# Reshaping a minibinder for a Suppressor of fused-like protein

A histidine on an exposed strand marks this site on a bacterial Suppressor of fused-like domain-containing protein. Whether a mutation strengthens, weakens or preserves binding is computed rather than measured, as are all structures.

Target: MAQPDSTDEESWEAWWDDRLVAMVSVLGNHDGQVSHSPVPFEFGYDAGGRADVVHFREHVAGVVYATCELIGCDEQVKNSLGNYELAICHRGTERWGAELISRLAYYTLEAQLEPGSTMDLGPAVRPGSAITAFLFVEFGRFRVRDRAAGLLLCIGITADELAHCRNHRRAEVEAALISKGVYPFTDLERGSVFV

Starting binder: MEEKLEELKKKLEENGFEDAEEIVNALRLYIADPAKAKEAMDKLADKPLQVSKMPSHRLIKSFLKKNGLLKEFIEFMKERAKEKGIFQ

This is the structural model for those sequences.
Amino acid sequence: MAQPDSTDEESWEAWWDDRLVAMVSVLGNHDGQVSHSPVPFEFGYDAGGRADVVHFREHVAGVVYATCELIGCDEQVKNSLGNYELAICHRGTERWGAELISRLAYYTLEAQLEPGSTMDLGPAVRPGSAITAFLFVEFGRFRVRDRAAGLLLCIGITADELAHCRNHRRAEVEAALISKGVYPFTDLERGSVFV
Amino acid sequence: MEEKLEELKKKLEENGFEDAEEIVNALRLYIADPAKAKEAMDKLADKPLQVSKMPSHRLIKSFLKKNGLLKEFIEFMKERAKEKGIFQ
Repeated sequence: MAQPDSTDEESWEAWWDDRLVAMVSVLGNHDGQVSHSPVPFEFGYDAGGRADVVHFREHVAGVVYATCELIGCDEQVKNSLGNYELAICHRGTERWGAELISRLAYYTLEAQLEPGSTMDLGPAVRPGSAITAFLFVEFGRFRVRDRAAGLLLCIGITADELAHCRNHRRAEVEAALISKGVYPFTDLERGSVFV
Repeated sequence: MEEKLEELKKKLEENGFEDAEEIVNALRLYIADPAKAKEAMDKLADKPLQVSKMPSHRLIKSFLKKNGLLKEFIEFMKERAKEKGIFQ
């Protein structure tokens, strides 16, 4: 089950509204649009479902894509933020991250992702891109209905950067991403910050 | 039912769904004969994310729920996906 089983559509809509309001408080106004599949998230991963992804254009010089399905979902494996939505930032018209977080949302129902976690993307890698992994970092912290909640940012990183993170040098990777102007963006065309 | 499907199509088009016709045609096939709708639903499920206006992105689910089709459609979609995986 990718979503709490709810026969009360009104309750589900209220959770959607509440999490959206909370995200607006951190990210600024959304653009009124949602990236979504004809197959809703609550139908499940096996049915081909994908999480709704809301677009925020006021927080960064680009777009923040954020899922809007997970806060309030008791099946999500909580992290230090509580329940959380996944976020990814792109410059320009790139949409790869929206597609990816819409499916990655299901993984959070089975495994814990903390700020500081890393993930090798494996087959999800775009051919030809040096971006082969995610680094997860805290992106926002707030409350929804008196529950701790937050945003977990996915930053696309290279295999070299992943290796540094896993060799106890995550702080160096984060600092380099900031100093080189990459943070908070995923840039599928970039190489390692250590070259 | 055709009248309800045309109403849904209009609402989808008004709210920015690029594939309103394809979505409605797939649902039409499903309502008439689920076995014939599998390929059409596979095509929809494999498409990139669609962009629509809030909160109308829920129109398809609402349609299925209002017409008593939601539970059966979910099971159909799961069986469709499972059948494909069996032949890997």

Each candidate mutates the parent, the best design so far. Residues belong to the binder unless marked as the target's.

## Candidate 1

Do lysine 47 to tryptophan, leucine 49 to tyrosine, histidine 57 to tyrosine and lysine 65 to threonine leave the target bound more firmly?

Prediction: No, less firmly. Tyr49 keeps leucine's packing, but hydrogen bonds to target Arg50 and Asp52 vanish, as does Lys65's salt bridge to target Glu9. The new aromatic contacts apparently cannot compensate.

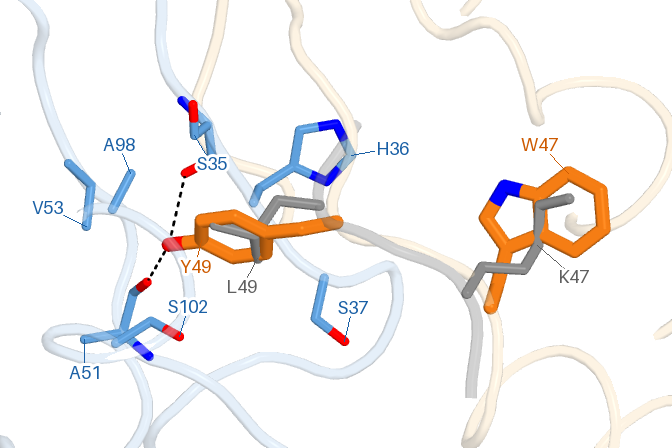
Leucine 49 to tyrosine and lysine 47 to tryptophan (old gray, new orange) near target Ser35, His36 and Ser102 (blue). Throughout, dashed lines are the polar contacts of just the one model drawn; the discussion ignores those that don't recur across predictions.

## Candidate 2

Do leucine 44 to alanine, leucine 49 to asparagine, methionine 77 to leucine and lysine 78 to serine improve binding?

Prediction: No, they worsen it. Asn49 hydrogen-bonds to target Arg50 and Ser102 but packs less extensively, suggesting that polar bonds poorly replace leucine's nonpolar bulk.

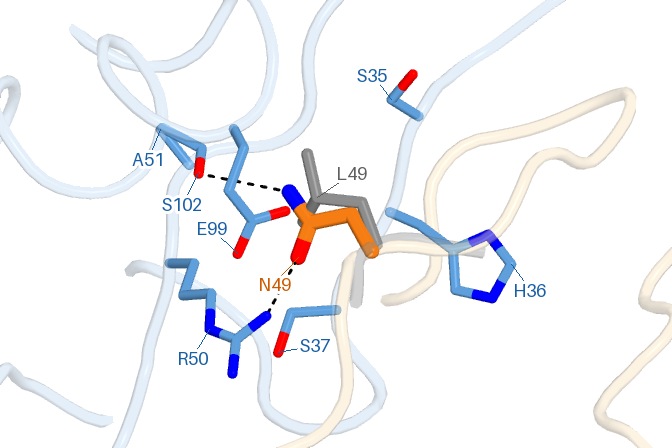
Leucine 49 to asparagine near target Arg50 and Ser102.

## Candidate 3

Do proline 48 to isoleucine and leucine 49 to alanine raise binding?

Prediction: They don't; they lower it sharply. The binder cannot be placed reliably, so contacts offer no explanation. Losing proline's rigidity and leucine's reach may unsettle this loop.

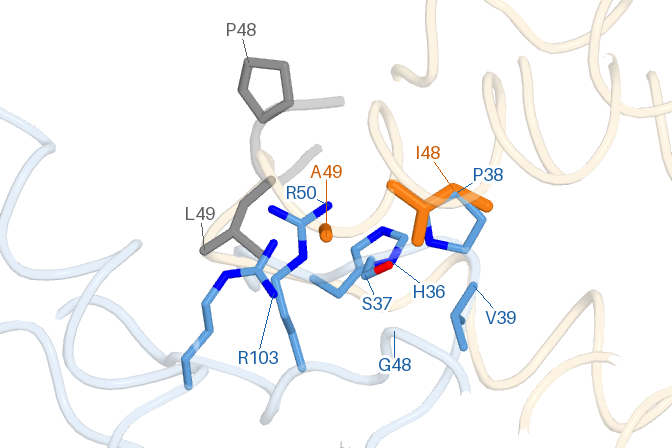
Leucine 49 to alanine and proline 48 to isoleucine, overlaid on the parent's pose near target His36 and Arg50.

## Candidate 4

Is the target held more firmly after serine 56 to threonine and serine 62 to valine?

Prediction: Yes, more firmly. Neither serine touches the target steadily, nor does Thr56. In a shifted pose, Val62 and Lys61 rest against target Trp12, and covering that ring plausibly helps. Both mutations carry forward.

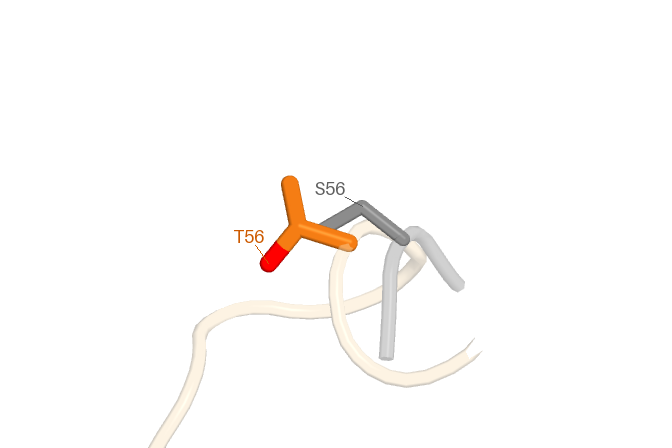
Serine 56 to threonine, with no target residue close enough to draw.

## Candidate 5

Do phenylalanine 17 to methionine, leucine 44 to methionine, proline 48 to glutamate and histidine 57 to isoleucine improve binding?

Prediction: No, they make it far worse. Glu48 lies near target Glu99, where like charges probably repel, and Ile57 loses histidine's contact with target Trp16. Both methionines preserve existing contacts.

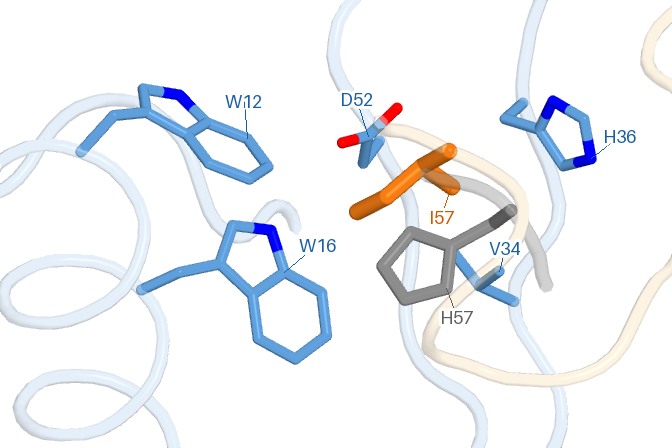
Histidine 57 to isoleucine near target Trp16, Val34 and His36.

## Candidate 6

Does binding rise with leucine 44 to valine and lysine 65 to arginine?

Prediction: It doesn't; it falls. Val44 still meets target Pro38. Arg65 adds a salt bridge to target Glu9, while Arg58 loses one to target Asp17. This trade does not clearly explain the decline.

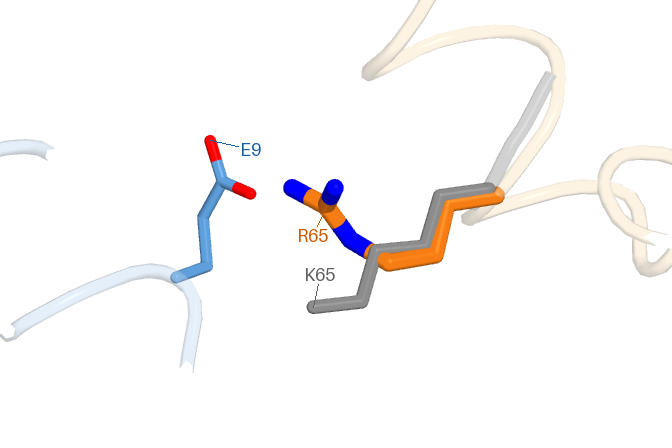
Lysine 65 to arginine near target Glu9, with the parent overlaid on the new pose.

## Candidate 7

Do lysine 61 to tyrosine and lysine 84 to leucine give a firmer hold than the parent's?

Prediction: No, a looser one. Lys61 lies against target Trp12 and pairs with target Glu42; in a shifted pose, neutral tyrosine does neither, a likely cost. Position 84 makes no lasting contact either way.

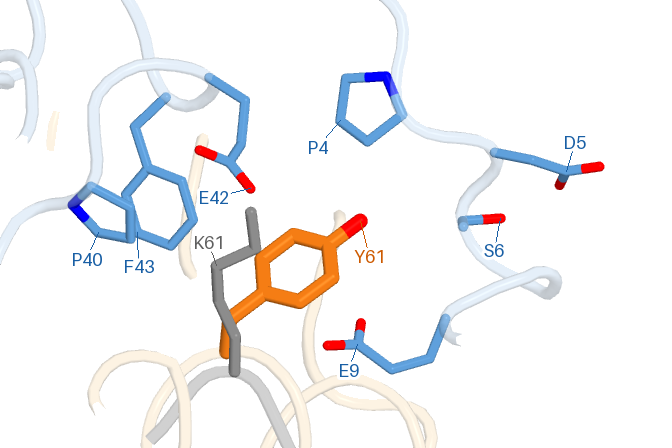
Lysine 61 to tyrosine near target Pro40, Glu42 and Phe43.

## Candidate 8

Do proline 48 to leucine and lysine 78 to isoleucine improve binding?

Prediction: No, it becomes much worse. The original residues only graze the target and their replacements make no steady contact, so contacts explain little. Proline may shape the loop that presents Leu49.

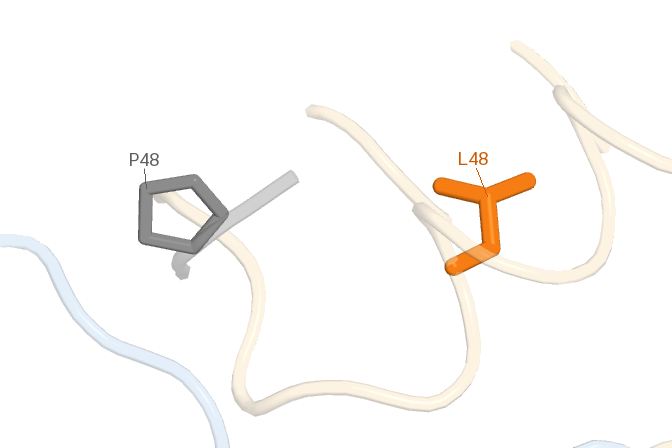
Proline 48 to leucine, with the parent overlaid on the new pose and no target residue nearby.

## Candidate 9

Do leucine 49 to serine, valine 62 to leucine, phenylalanine 73 to leucine and lysine 84 to histidine raise binding?

Prediction: They don't; it drops steeply. The pose shifts, Ser49 loses most of leucine's contacts, Leu62 leaves target Trp12, and Leu73 misses target Phe43. Lost hydrophobic packing is a likely cause.

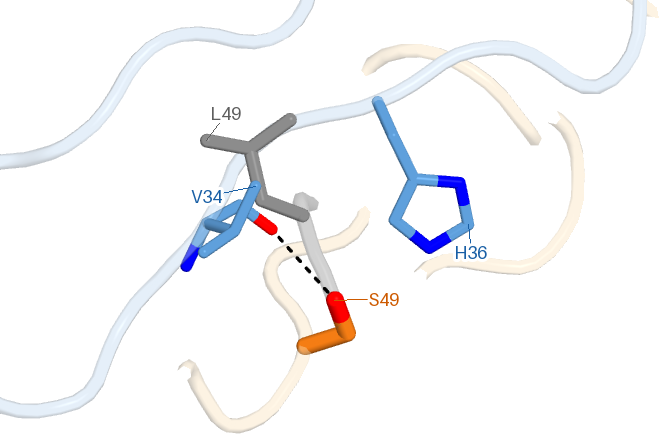
Leucine 49 to serine near target Val34 and His36, with the parent overlaid on the new pose.

## Candidate 10

Is the target bound more firmly with phenylalanine 17 to methionine and phenylalanine 87 to valine?

Prediction: No, less firmly. Met17 still touches target His36, though Gln50 stops packing there, and position 87 stays disengaged. A flat ring may suit that histidine better than a flexible chain.

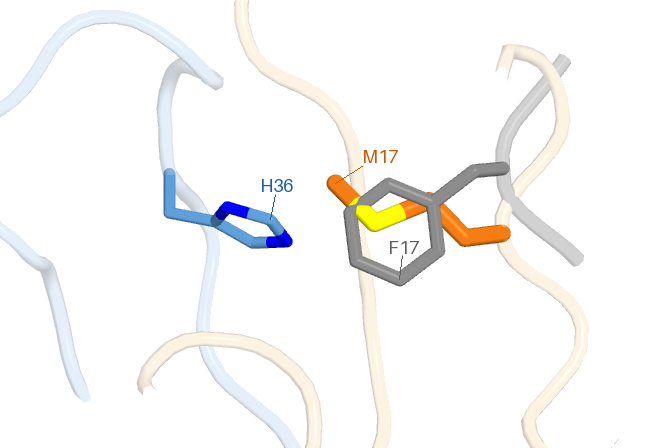
Phenylalanine 17 to methionine beside target His36.

## Candidate 11

Do alanine 45 to threonine and histidine 57 to leucine improve binding?

Prediction: No, they weaken it. Thr45 loses alanine's backbone hydrogen bond to target Arg50, and Leu57 gives up target Trp16, Val34 and His36 as the binder shifts. Either branched side chain may fit poorly.

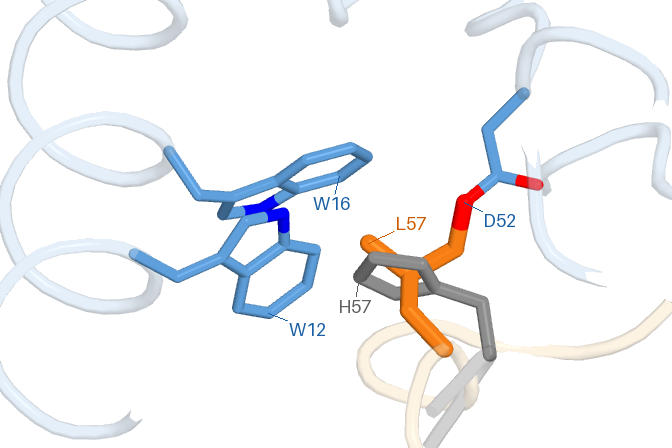
Histidine 57 to leucine near target Trp12, Trp16 and Asp52, with the parent overlaid on the new pose.

## Candidate 12

Do methionine 54 to serine and methionine 77 to arginine raise binding?

Prediction: They do. Ser54 surrenders extensive packing, including against target Trp16 and Leu20, but the binder resettles. Arg77 hydrogen-bonds to target Ala47's backbone, Asp19 to target His36, and Lys47's backbone to target Arg50. The smaller serine may permit this seating. Both mutations carry forward.

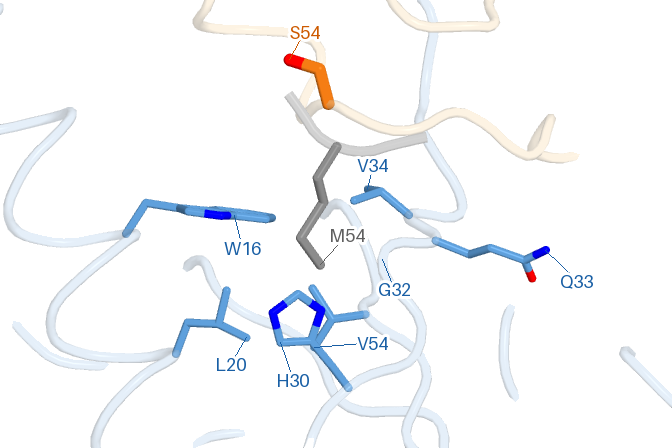
Methionine 54 to serine near target Trp16, Leu20 and Val34.

## Candidate 13

Do glutamine 50 to valine and isoleucine 60 to leucine leave the target bound more firmly?

Prediction: No, far less firmly. Val50 keeps the backbone pairing with target His36, and Leu60 adds contact with target Phe43. However, Asp19, Ala45 and Thr56 lose hydrogen bonds to the target, which may outweigh the added packing.

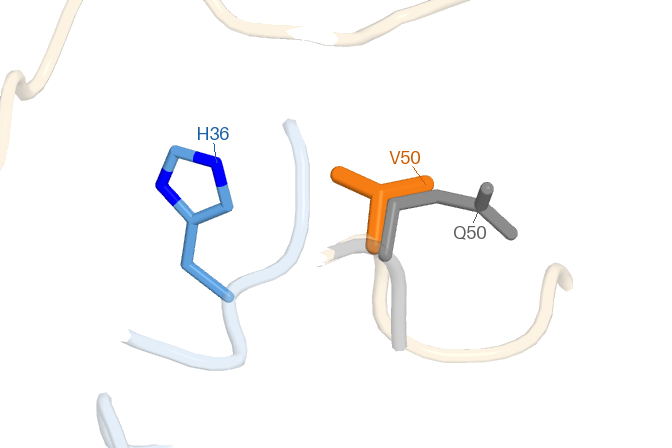
Glutamine 50 to valine beside target His36.

## Candidate 14

Do alanine 37 to serine, aspartate 42 to asparagine, arginine 77 to methionine and lysine 84 to glutamine improve binding?

Prediction: Yes. Only position 77 contacts the target steadily. Restored methionine settles on target Val39, while Arg80 takes over the bond to target Ala47's backbone. Having both interactions may help, though no mutation is tested alone. All four carry forward.

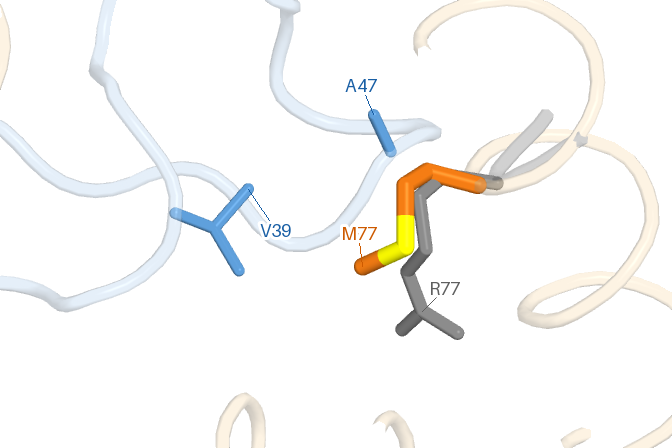
Arginine 77 to methionine near target Val39 and Ala47.

## Candidate 15

Does binding rise with leucine 49 to alanine, serine 52 to isoleucine, proline 55 to lysine and lysine 61 to tyrosine?

Prediction: It doesn't; it falls greatly. Ala49 no longer reaches target Ser37, Arg50 or Glu99, Ile52 lacks the hydroxyl that bonds to target His36, and Tyr61 only brushes target Glu42. Lys55's new salt bridge to target Asp17 seems insufficient compensation.

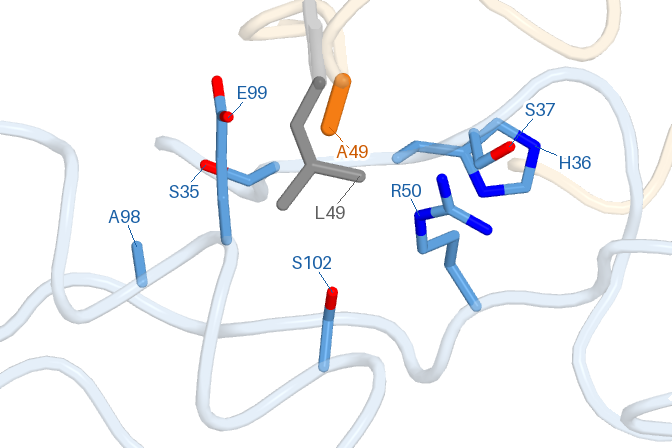
Leucine 49 to alanine near target Ser37, Arg50 and Glu99.

## What this target wants

Candidate 14 is the best design, predicted to bind far better than the start. It carries Ser37, Asn42, Ser54, Thr56, Val62 and Gln84, with Met77 restored.

Final binder: MEEKLEELKKKLEENGFEDAEEIVNALRLYIADPAKSKEAMNKLADKPLQVSKSPTHRLIKVFLKKNGLLKEFIEFMKERAKEQGIFQ

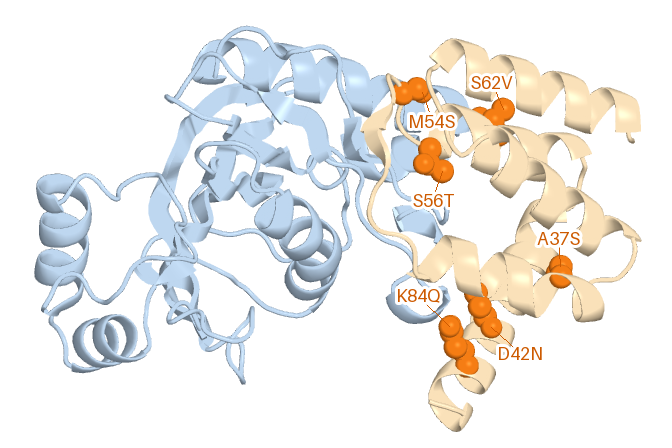
The final complex, with the target pale blue, the binder pale orange and side chains differing from the start as orange spheres.

Because mutations come in groups, individual preferences are inferences. The predictions favor a short strand whose Gln50 and Ser52 backbones pair with target His36 and Val34, preceded by rigid Pro48 and bulky, aliphatic Leu49. Around target His36, they favor aromatic Phe17 and hydrogen-bonding Asp19 and Ser52.

They also favor a small residue at 54, Thr56 against the target's loop, His57 beside target Trp16, and positive side chains at 58, 61 and 65 facing target acids. Hydrophobic Leu44, Ile60, Phe73 and Met77 cover target Pro38, Val39 and Phe43.

The predictions disfavor replacing Pro48, making position 49 small, polar or aromatic, putting tyrosine at 61, and trading the hydrogen bonds around the strand for extra packing.